The target is a PqqD family protein from Clostridia, possibly one domain of a longer chain: MKLKDTYISHESDGEQVLVDTSCEFSGVIRNNSTSAFIVELLRHDTTLDEIADAMFEKYDAPRDRLRADAEAVIEKLRSVGAIEE

The binder is a nanobody of 122 residues, numbered straight along its chain: QVQLQESGGGLVQAGGSLRLSCAASGRTDSLDAMGWFRQAPGKEREFVAAVFFIGNVTYNADSVKGRFTISRDNAKNTVSLQMNSLKPEDTAVYYCAASDDDILLAGYADYWGQGTQVTVSS

The two are predicted to dock like this:
Amino acid sequence: MKLKDTYISHESDGEQVLVDTSCEFSGVIRNNSTSAFIVELLRHDTTLDEIADAMFEKYDAPRDRLRADAEAVIEKLRSVGAIEE
Amino acid sequence: QVQLQESGGGLVQAGGSLRLSCAASGRTDSLDAMGWFRQAPGKEREFVAAVFFIGNVTYNADSVKGRFTISRDNAKNTVSLQMNSLKPEDTAVYYCAASDDDILLAGYADYWGQGTQVTVSS
């Protein structure tokens, strides 16, 4: 799975704004720094387990909680049609 | 649960200015974002500007950056769009939108206003 190529990111103050640049500008999504980390991993085809492993290397938290957090971010992006499977 | 009312549209000459306002009413304490979209005749609705309430973070579409300023009155549920240096290409119906989360997309936003016409003559 990966983020659609129509999304570009703008970083500011440790936060991210995703902009859907499809033909007619569909709008924006704001991400905190954790969600931004996950989104940047989604620039290339990846898996939930690969994302969880990367988060576990970065954050001092249980891996199963980090995996659940990553899954929630991915499902939100999937719900708005931002994910290519 | 949330109603949005736009005001301030009208006819203006190129190079002129307009200020749009959007008042939110109802159960507005759950809102996390408000913003503006526009739709010109024969075109899809496009994003103009947004403000995210936590941290008062704003973003403007590239086509209006430097010309339009979105602002929020924290004591009121009102968002304004100051539109300067208007061009004929800015002619559209402008819609206020609001969301219960940090997602403001044309296909996803939780609440929409009725729209206000902005016409920029050359």
């Amino acid at each position: 799975m990966k983020l659609k190529d129509t999304y570009i990111s703008h970083e500011s103050d440790g936060e991210q704004v995703l902009v859907d640049t499809s033909c007619e500008f569909s709008g924006v999504i704001r991400n905190n720094s954790t969600s931004a980390f996950i989104v940047e991993l989604l620039r290339h085809d990846t898996t939930l387990d690969e994302i969880a492993d990367a988060m576990f290397e970065k954050y001092d938290a249980p891996r199963d909680r980090l995996r659940a957090d990553a899954e929630a971010v991915i499902e939100k992006l999937r719900s708005v049609g931002a994910i290519e499977e | 649960q949330v109603q949005l009312q736009e005001s301030g549209g009208g006819l203006v000459q190129a190079g002129g200015s307009l200020r749009l306002s959007c008042a939110a009413s109802g159960r507005t304490d759950s809102l996390d974002a408000m913003g503006w979209f526009r739709q010109a005749p024969g075109k899809e609705r496009e994003f103009v500007a947004a403000v995210f309430f936590i941290g008062n973070v704003t973003y403007n579409a590239d086509s209006v950056k430097g010309r339009f300023t979105i602002s929020r009155d924290n004591a009121k549920n009102t968002v304004s769009l100051q539109m300067n240096s208007l061009k004929p290409e800015d002619t559209a119906v402008y819609y206020c939108a609001a969301s219960d989360d940090d997602i403001l997309l044309a296909g996803y936003a939780d609440y929409w206003g009725q729209g206000t016409q902005v016409t920029v003559s050359s």

The site on the target combines strand residues H10, E15, V17, V19 and G27 to N31, loop residues F25 and S26, and helix residues K76, S79 and V80. It is largely greasy, with positive charge at R30 and K76 and negative charge at E15. The structures and the verdicts on binding are all computed predictions, and no experiment stands behind them.

Problem: In the starting nanobody, the first parent sequence, D102 sits in CDR3. What does the D102N mutant do?

Solution: The modelled interaction gets stronger, and D102N joins the parent sequence. D102 pairs with target R30 through a salt bridge, a backbone-to-backbone hydrogen bond and packing. N102 keeps the last two and gives up the salt bridge. Asparagine is nearly the same size but uncharged, so shape and polarity seem to matter more here than the charge.

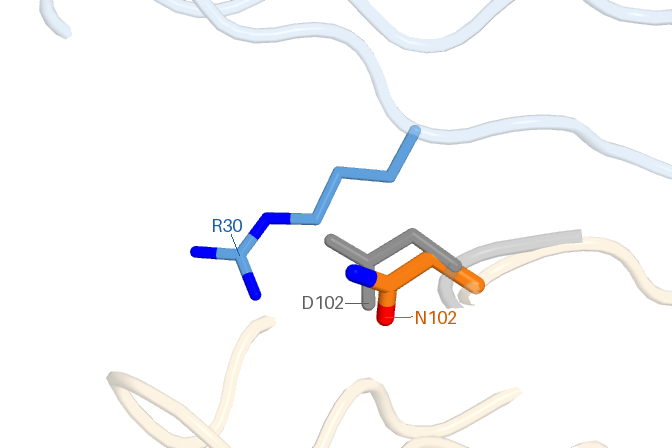
D102N in close-up, with the old side chain in gray, the new one in orange and target R30 in blue. In every panel, a dashed line is a polar contact in that particular model; the text follows the consensus of the predictions, so the two can differ.

Problem: The next mutant joins N102D + L105K, both in CDR3. How does the pair fare?

Solution: It is inferior by the score, so the parent sequence stands. L105 packs on target G27, V28, I29 and V80, and N102 holds R30. The mutant's placement is too uncertain to show new contacts. Lysine's charge probably suits that greasy patch poorly, but the two substitutions are not separated.

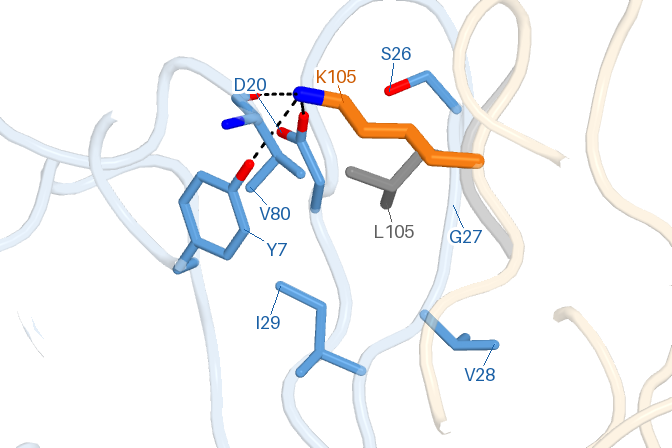
L105K in close-up, with target residues including G27, V28, I29 and V80.

Problem: L104 is the CDR3 neighbor of L105. What follows from L104F alone?

Solution: The modelled interface deteriorates, and the substitution is dropped. L104 meets target V28 through a backbone-to-backbone hydrogen bond. No reliable pose shows whether F104 keeps it. The larger aromatic ring may disturb the loop in this background.

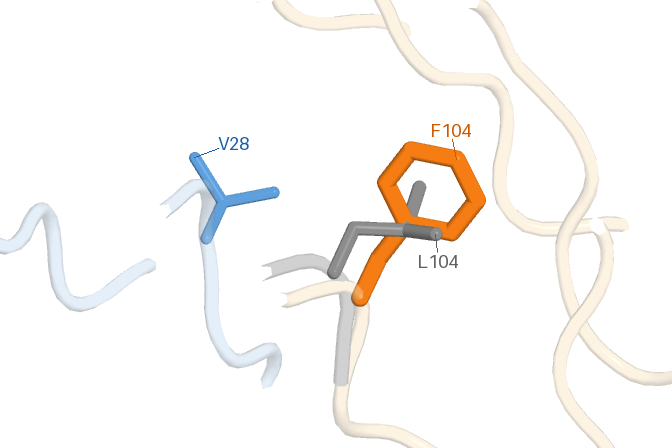
L104F in close-up, with target V28.

Problem: What if D101W + L105M go into CDR3 together?

Solution: The pair is predicted to be very harmful and is not kept. D101 forms a salt bridge with target K76, which tryptophan, having no charge, cannot replace. L105M keeps a greasy side chain on G27, V28, I29 and V80. The lost charge is therefore the likelier cost, though the test cannot prove it.

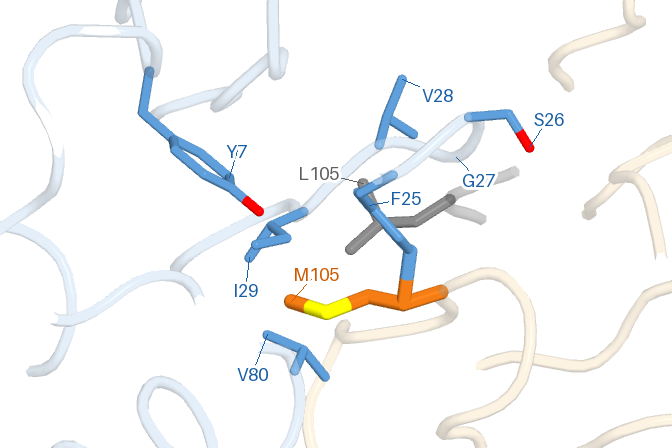
L105M in close-up, with target residues including G27, V28, I29 and V80.

Problem: N102 can also be cut back to almost nothing. What does N102G do?

Solution: The modelled interaction gets much weaker, and N102 stays. In the parent sequence N102 packs on target R30 and bonds to it backbone to backbone. Glycine has no side chain to pack with and makes the loop more flexible, which probably explains the loss.

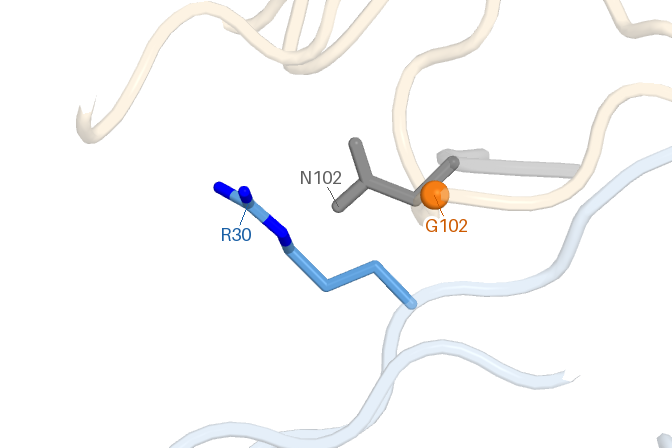
N102G in close-up, with target R30.

Problem: L105V + Y108F makes two modest trims in CDR3. Are they tolerated?

Solution: No, the mutant is far inferior by the score and is rejected. L105 covers G27, V28, I29 and V80 on the target, while Y108 packs on V80. Valine is smaller than leucine, and phenylalanine lacks tyrosine's hydroxyl. Either change could contribute, and the uncertain pose does not say which.

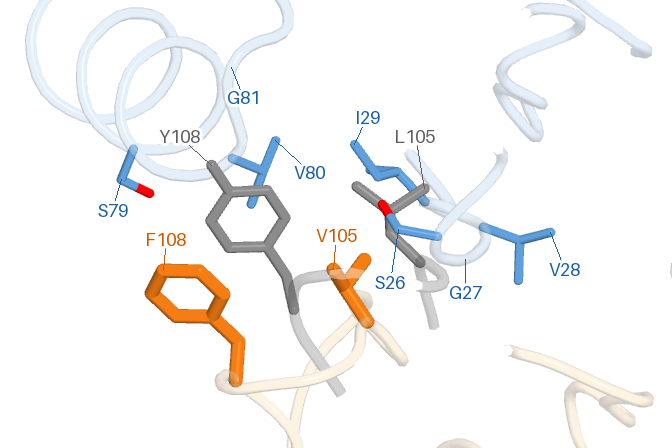
L105V and Y108F in close-up, with target residues including V28, I29, S79 and V80.

Problem: Y59, in CDR2, is changed along with D101: Y59K + D101E. What is the result?

Solution: The modelled interface deteriorates badly, and neither substitution is carried forward. Y59 hydrogen-bonds to target H10 and packs on H10, V17, V19 and V28. Lysine puts a charge where an aromatic ring met valines, a plausible cause. D101E keeps the negative charge facing K76 but is longer, so its share is unknown.

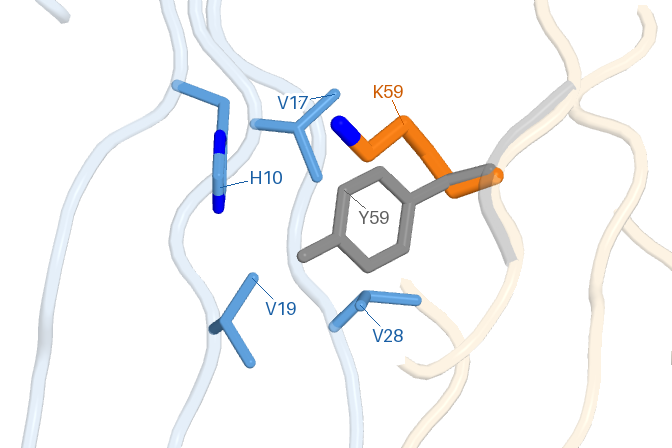
Y59K laid onto the earlier design's pose, with target H10, V17, V19 and V28.

Problem: Would a larger aromatic suit the same place? The mutant is Y59W alone.

Solution: It is predicted to be harmful, and Y59 remains. Tryptophan is also aromatic, but it is bulkier and lacks tyrosine's hydroxyl, so the hydrogen bond to H10 may be what suffers. With no dependable pose, that stays a guess.

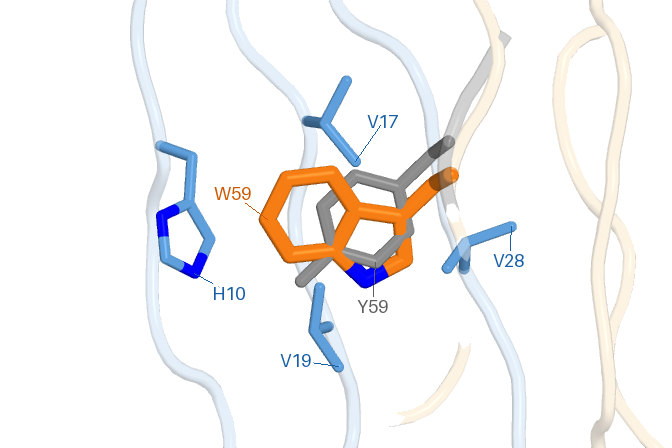
Y59W in close-up, with target H10, V17, V19 and V28.

Problem: V57, also in CDR2, becomes acidic in V57E. What happens?

Solution: The modelled interaction becomes much weaker, and V57 is retained. V57 packs on target R30. Glutamate might be expected to suit that positive charge, but E15 also lies in the site and would repel it. That repulsion is a possible reason, not one the uncertain pose confirms.

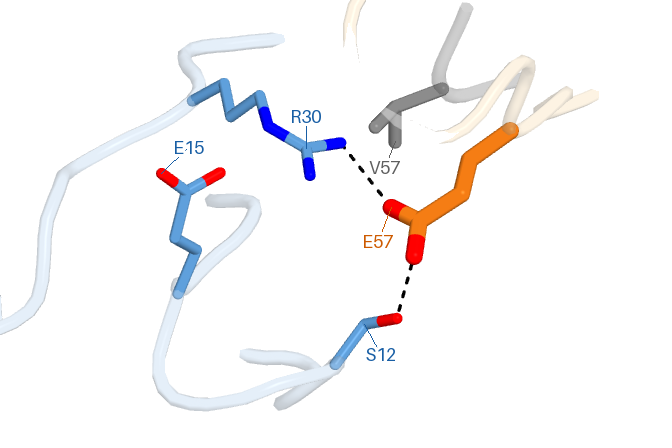
V57E in close-up, with target S12, E15 and R30.

Problem: V57I + L105G enlarges one side chain and removes another. Does the exchange pay?

Solution: The modelled interface improves, and both substitutions enter the parent sequence. I57 now packs on target E15 instead of R30. G105 keeps only faint contact with F25, S26 and G27, losing the broad packing of L105. Elsewhere, N102 gains hydrogen bonds to R30's backbone and to K76, which may compensate. Neither substitution can claim the gain alone.

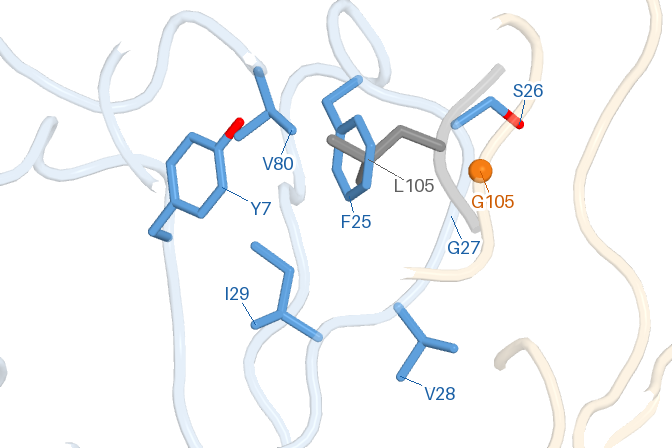
L105G in close-up, with target residues including F25, S26, G27, V28 and V80.

Problem: Y59W and L104F return, this time together with Y108H. How does the triple mutant do?

Solution: It is superior by the score and becomes the parent sequence. W59 still packs on H10, V17, V19 and V28, though the hydrogen bond to H10 is gone. F104 keeps its backbone bond to V28. H108 keeps its side-chain bond to the backbone of S79 and its packing on S79 and V80, but leaves F25. The first two substitutions did worse singly in an earlier parent sequence, so the background or the combination appears to matter.

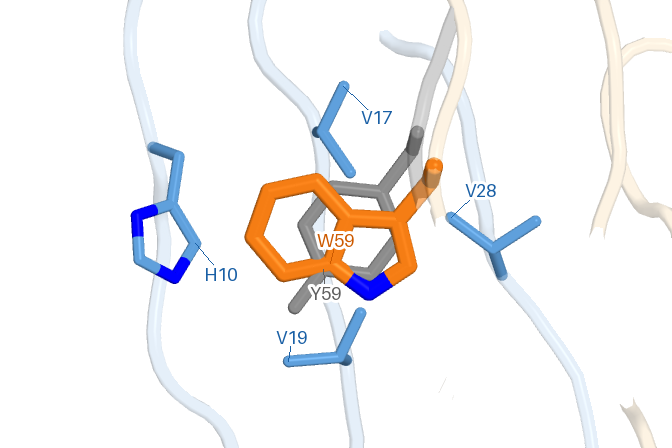
Y59W in close-up, with target H10, V17, V19 and V28.

Problem: What do W59S + H108L do to these two positions?

Solution: The modelled interaction weakens greatly, and both are discarded. W59 packs on H10, V17, V19 and V28, a surface that small, polar serine can hardly cover. Leucine cannot make H108's hydrogen bond to S79. Both losses are plausible causes, and the test does not divide them.

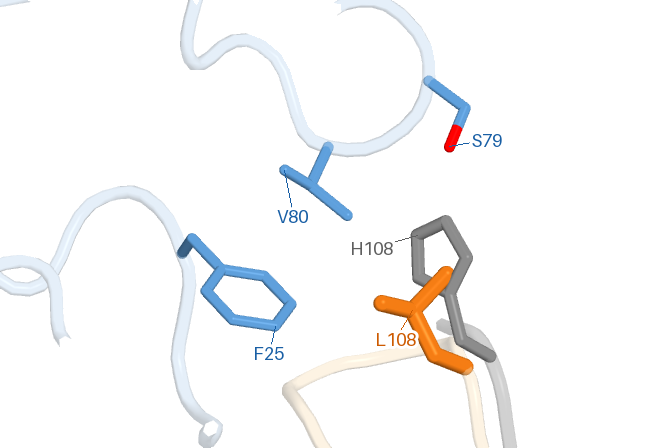
H108L laid onto the earlier design's pose, with target F25, S79 and V80.

Problem: W59F + F104G + G105K alters three positions at once. Is it an advance?

Solution: Far from it: the mutant is predicted to be very harmful, and the parent sequence is unchanged. F59 is aromatic but smaller than W59, G104 loosens the loop that bonds to V28, and K105 brings a charge close to F25, S26 and G27. Any of these could hurt, and no clear pose singles one out.

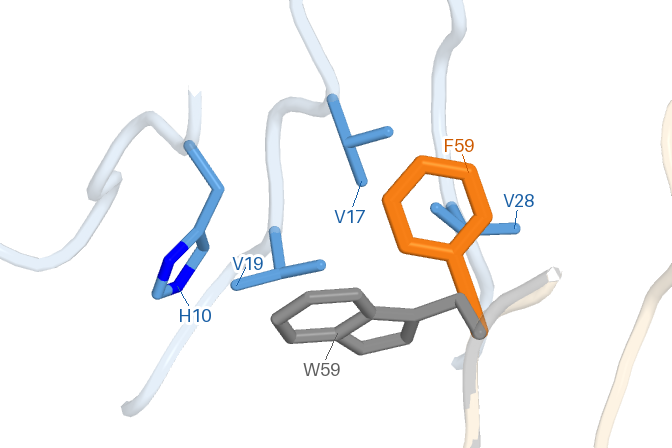
W59F laid onto the earlier design's pose, with target H10, V17, V19 and V28.

Problem: D32F + F52Y pairs a CDR1 substitution with one in CDR2. What comes of it?

Solution: The modelled interface deteriorates sharply, and the pair is abandoned. D32 has a salt bridge with target R30 that uncharged phenylalanine cannot make. F52 packs on V28, I29 and R30, and tyrosine adds only a hydroxyl there. Losing the charge pair looks the likelier reason, though it is not isolated.

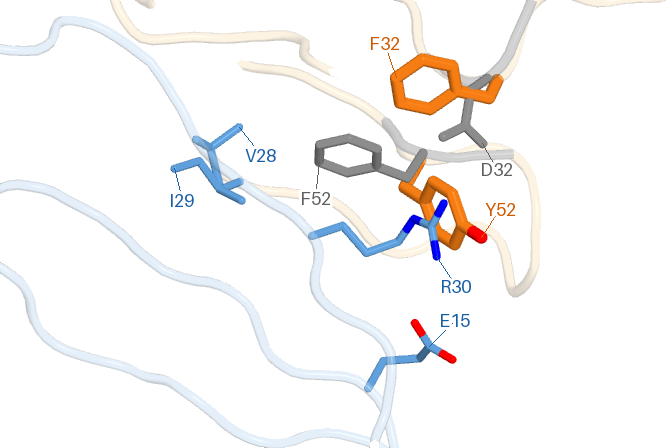
F52Y and D32F laid onto the earlier design's pose, with target E15, V28, I29 and R30.

Problem: G105F + A106V puts bulk back into CDR3. Does it help?

Solution: The mutant is much inferior by the score, so G105 and A106 stay. Yet F105 packs on S26, G27, V28, I29 and V80, far more than G105 touches, and V106 keeps the backbone bond to S26. H108 does lose its bond to S79's backbone. The added bulk may strain the loop, but the contacts alone do not explain so large a drop.

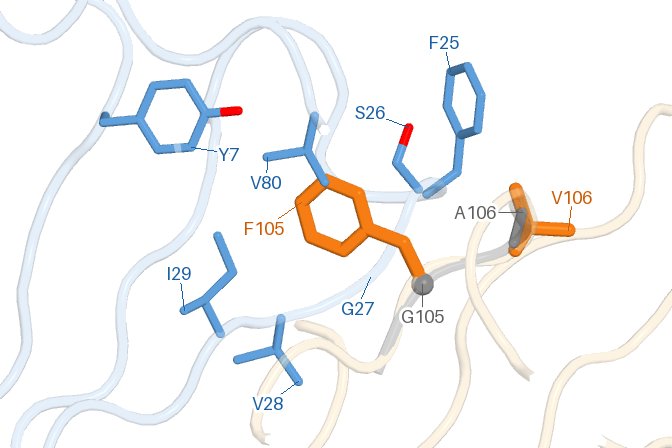
G105F and A106V in close-up, with target residues including F25, S26, V28, I29 and V80.

Problem: F104 is replaced by a smaller greasy residue in F104V. Is that harmless?

Solution: It is predicted to be harmful, and F104 stays. V104 keeps the backbone bond to V28, and I54 gains a backbone bond to R30, while I57 stops packing on R30. That lost packing may count, but the contacts give no clear explanation.

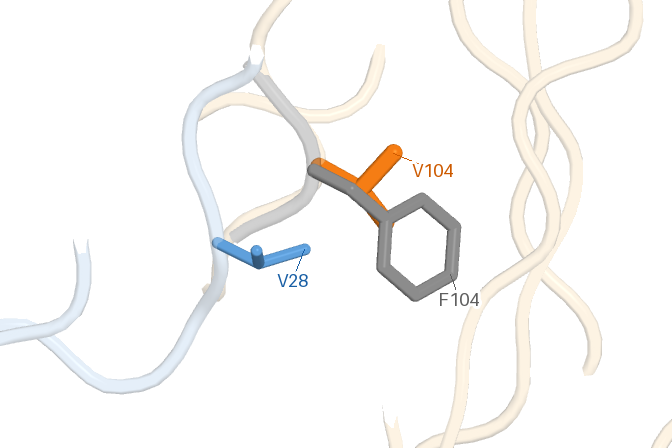
F104V in close-up, with target V28.

Problem: A109, late in CDR3, has no steady contact with the target. What can A109I change?

Solution: The modelled interaction gets stronger, and A109I is carried forward. I109 makes no steady contact either, and H108 even loses its bond to S79's backbone and its packing on V80. The contacts do not explain the gain; an effect on the loop's own shape is possible.

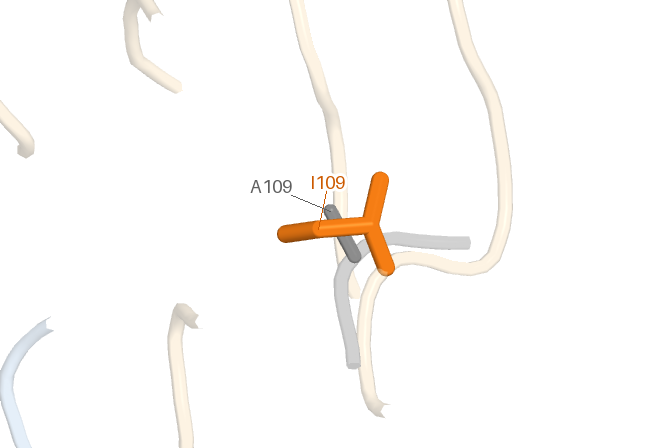
A109I in close-up, with no target residue near enough to be drawn.

This last mutant is the overall best, predicted to be far superior to the starting nanobody, with moderate confidence in its interface. It carries V57I, Y59W, D102N, L104F, L105G, Y108H and A109I: QVQLQESGGGLVQAGGSLRLSCAASGRTDSLDAMGWFRQAPGKEREFVAAVFFIGNITWNADSVKGRFTISRDNAKNTVSLQMNSLKPEDTAVYYCAASDDNIFGAGHIDYWGQGTQVTVSS

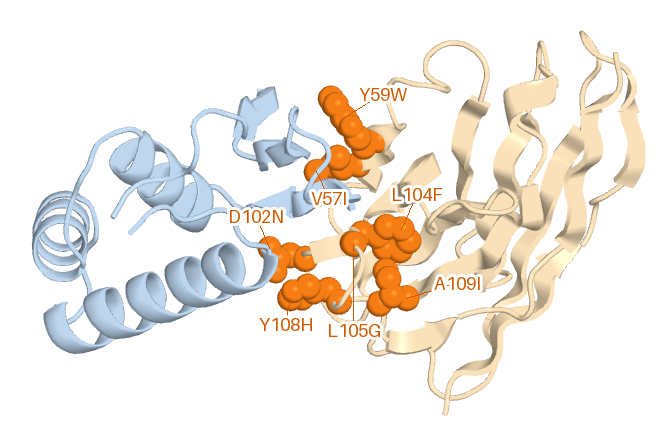
The whole final complex, with the target in pale blue, the binder in pale orange and the changed side chains as orange spheres.

What does this target want from a binder? The predictions favor a broad aromatic at 59 against H10, V17, V19 and V28. Tryptophan serves in the final background, though not alone in the earlier one, and mutants with lysine, serine or phenylalanine there all fare far worse. At 102, by R30, asparagine beats aspartate, and glycine is to be avoided. Acidic D32 and D101 face R30 and K76, and every mutant that changes them does much worse, always alongside another substitution.

At 57 a greasy side chain is favored and glutamate is not; isoleucine's own share is unproven. Position 104 depends on background: phenylalanine is favored late but not early, and valine is worse in its place. At 105, glycine is the only replacement found in a favored mutant, while those with lysine, methionine, valine or phenylalanine fail, each in company. Histidine at 108 and isoleucine at 109 complete the design, the first untested alone and the second helpful for reasons the contacts do not show.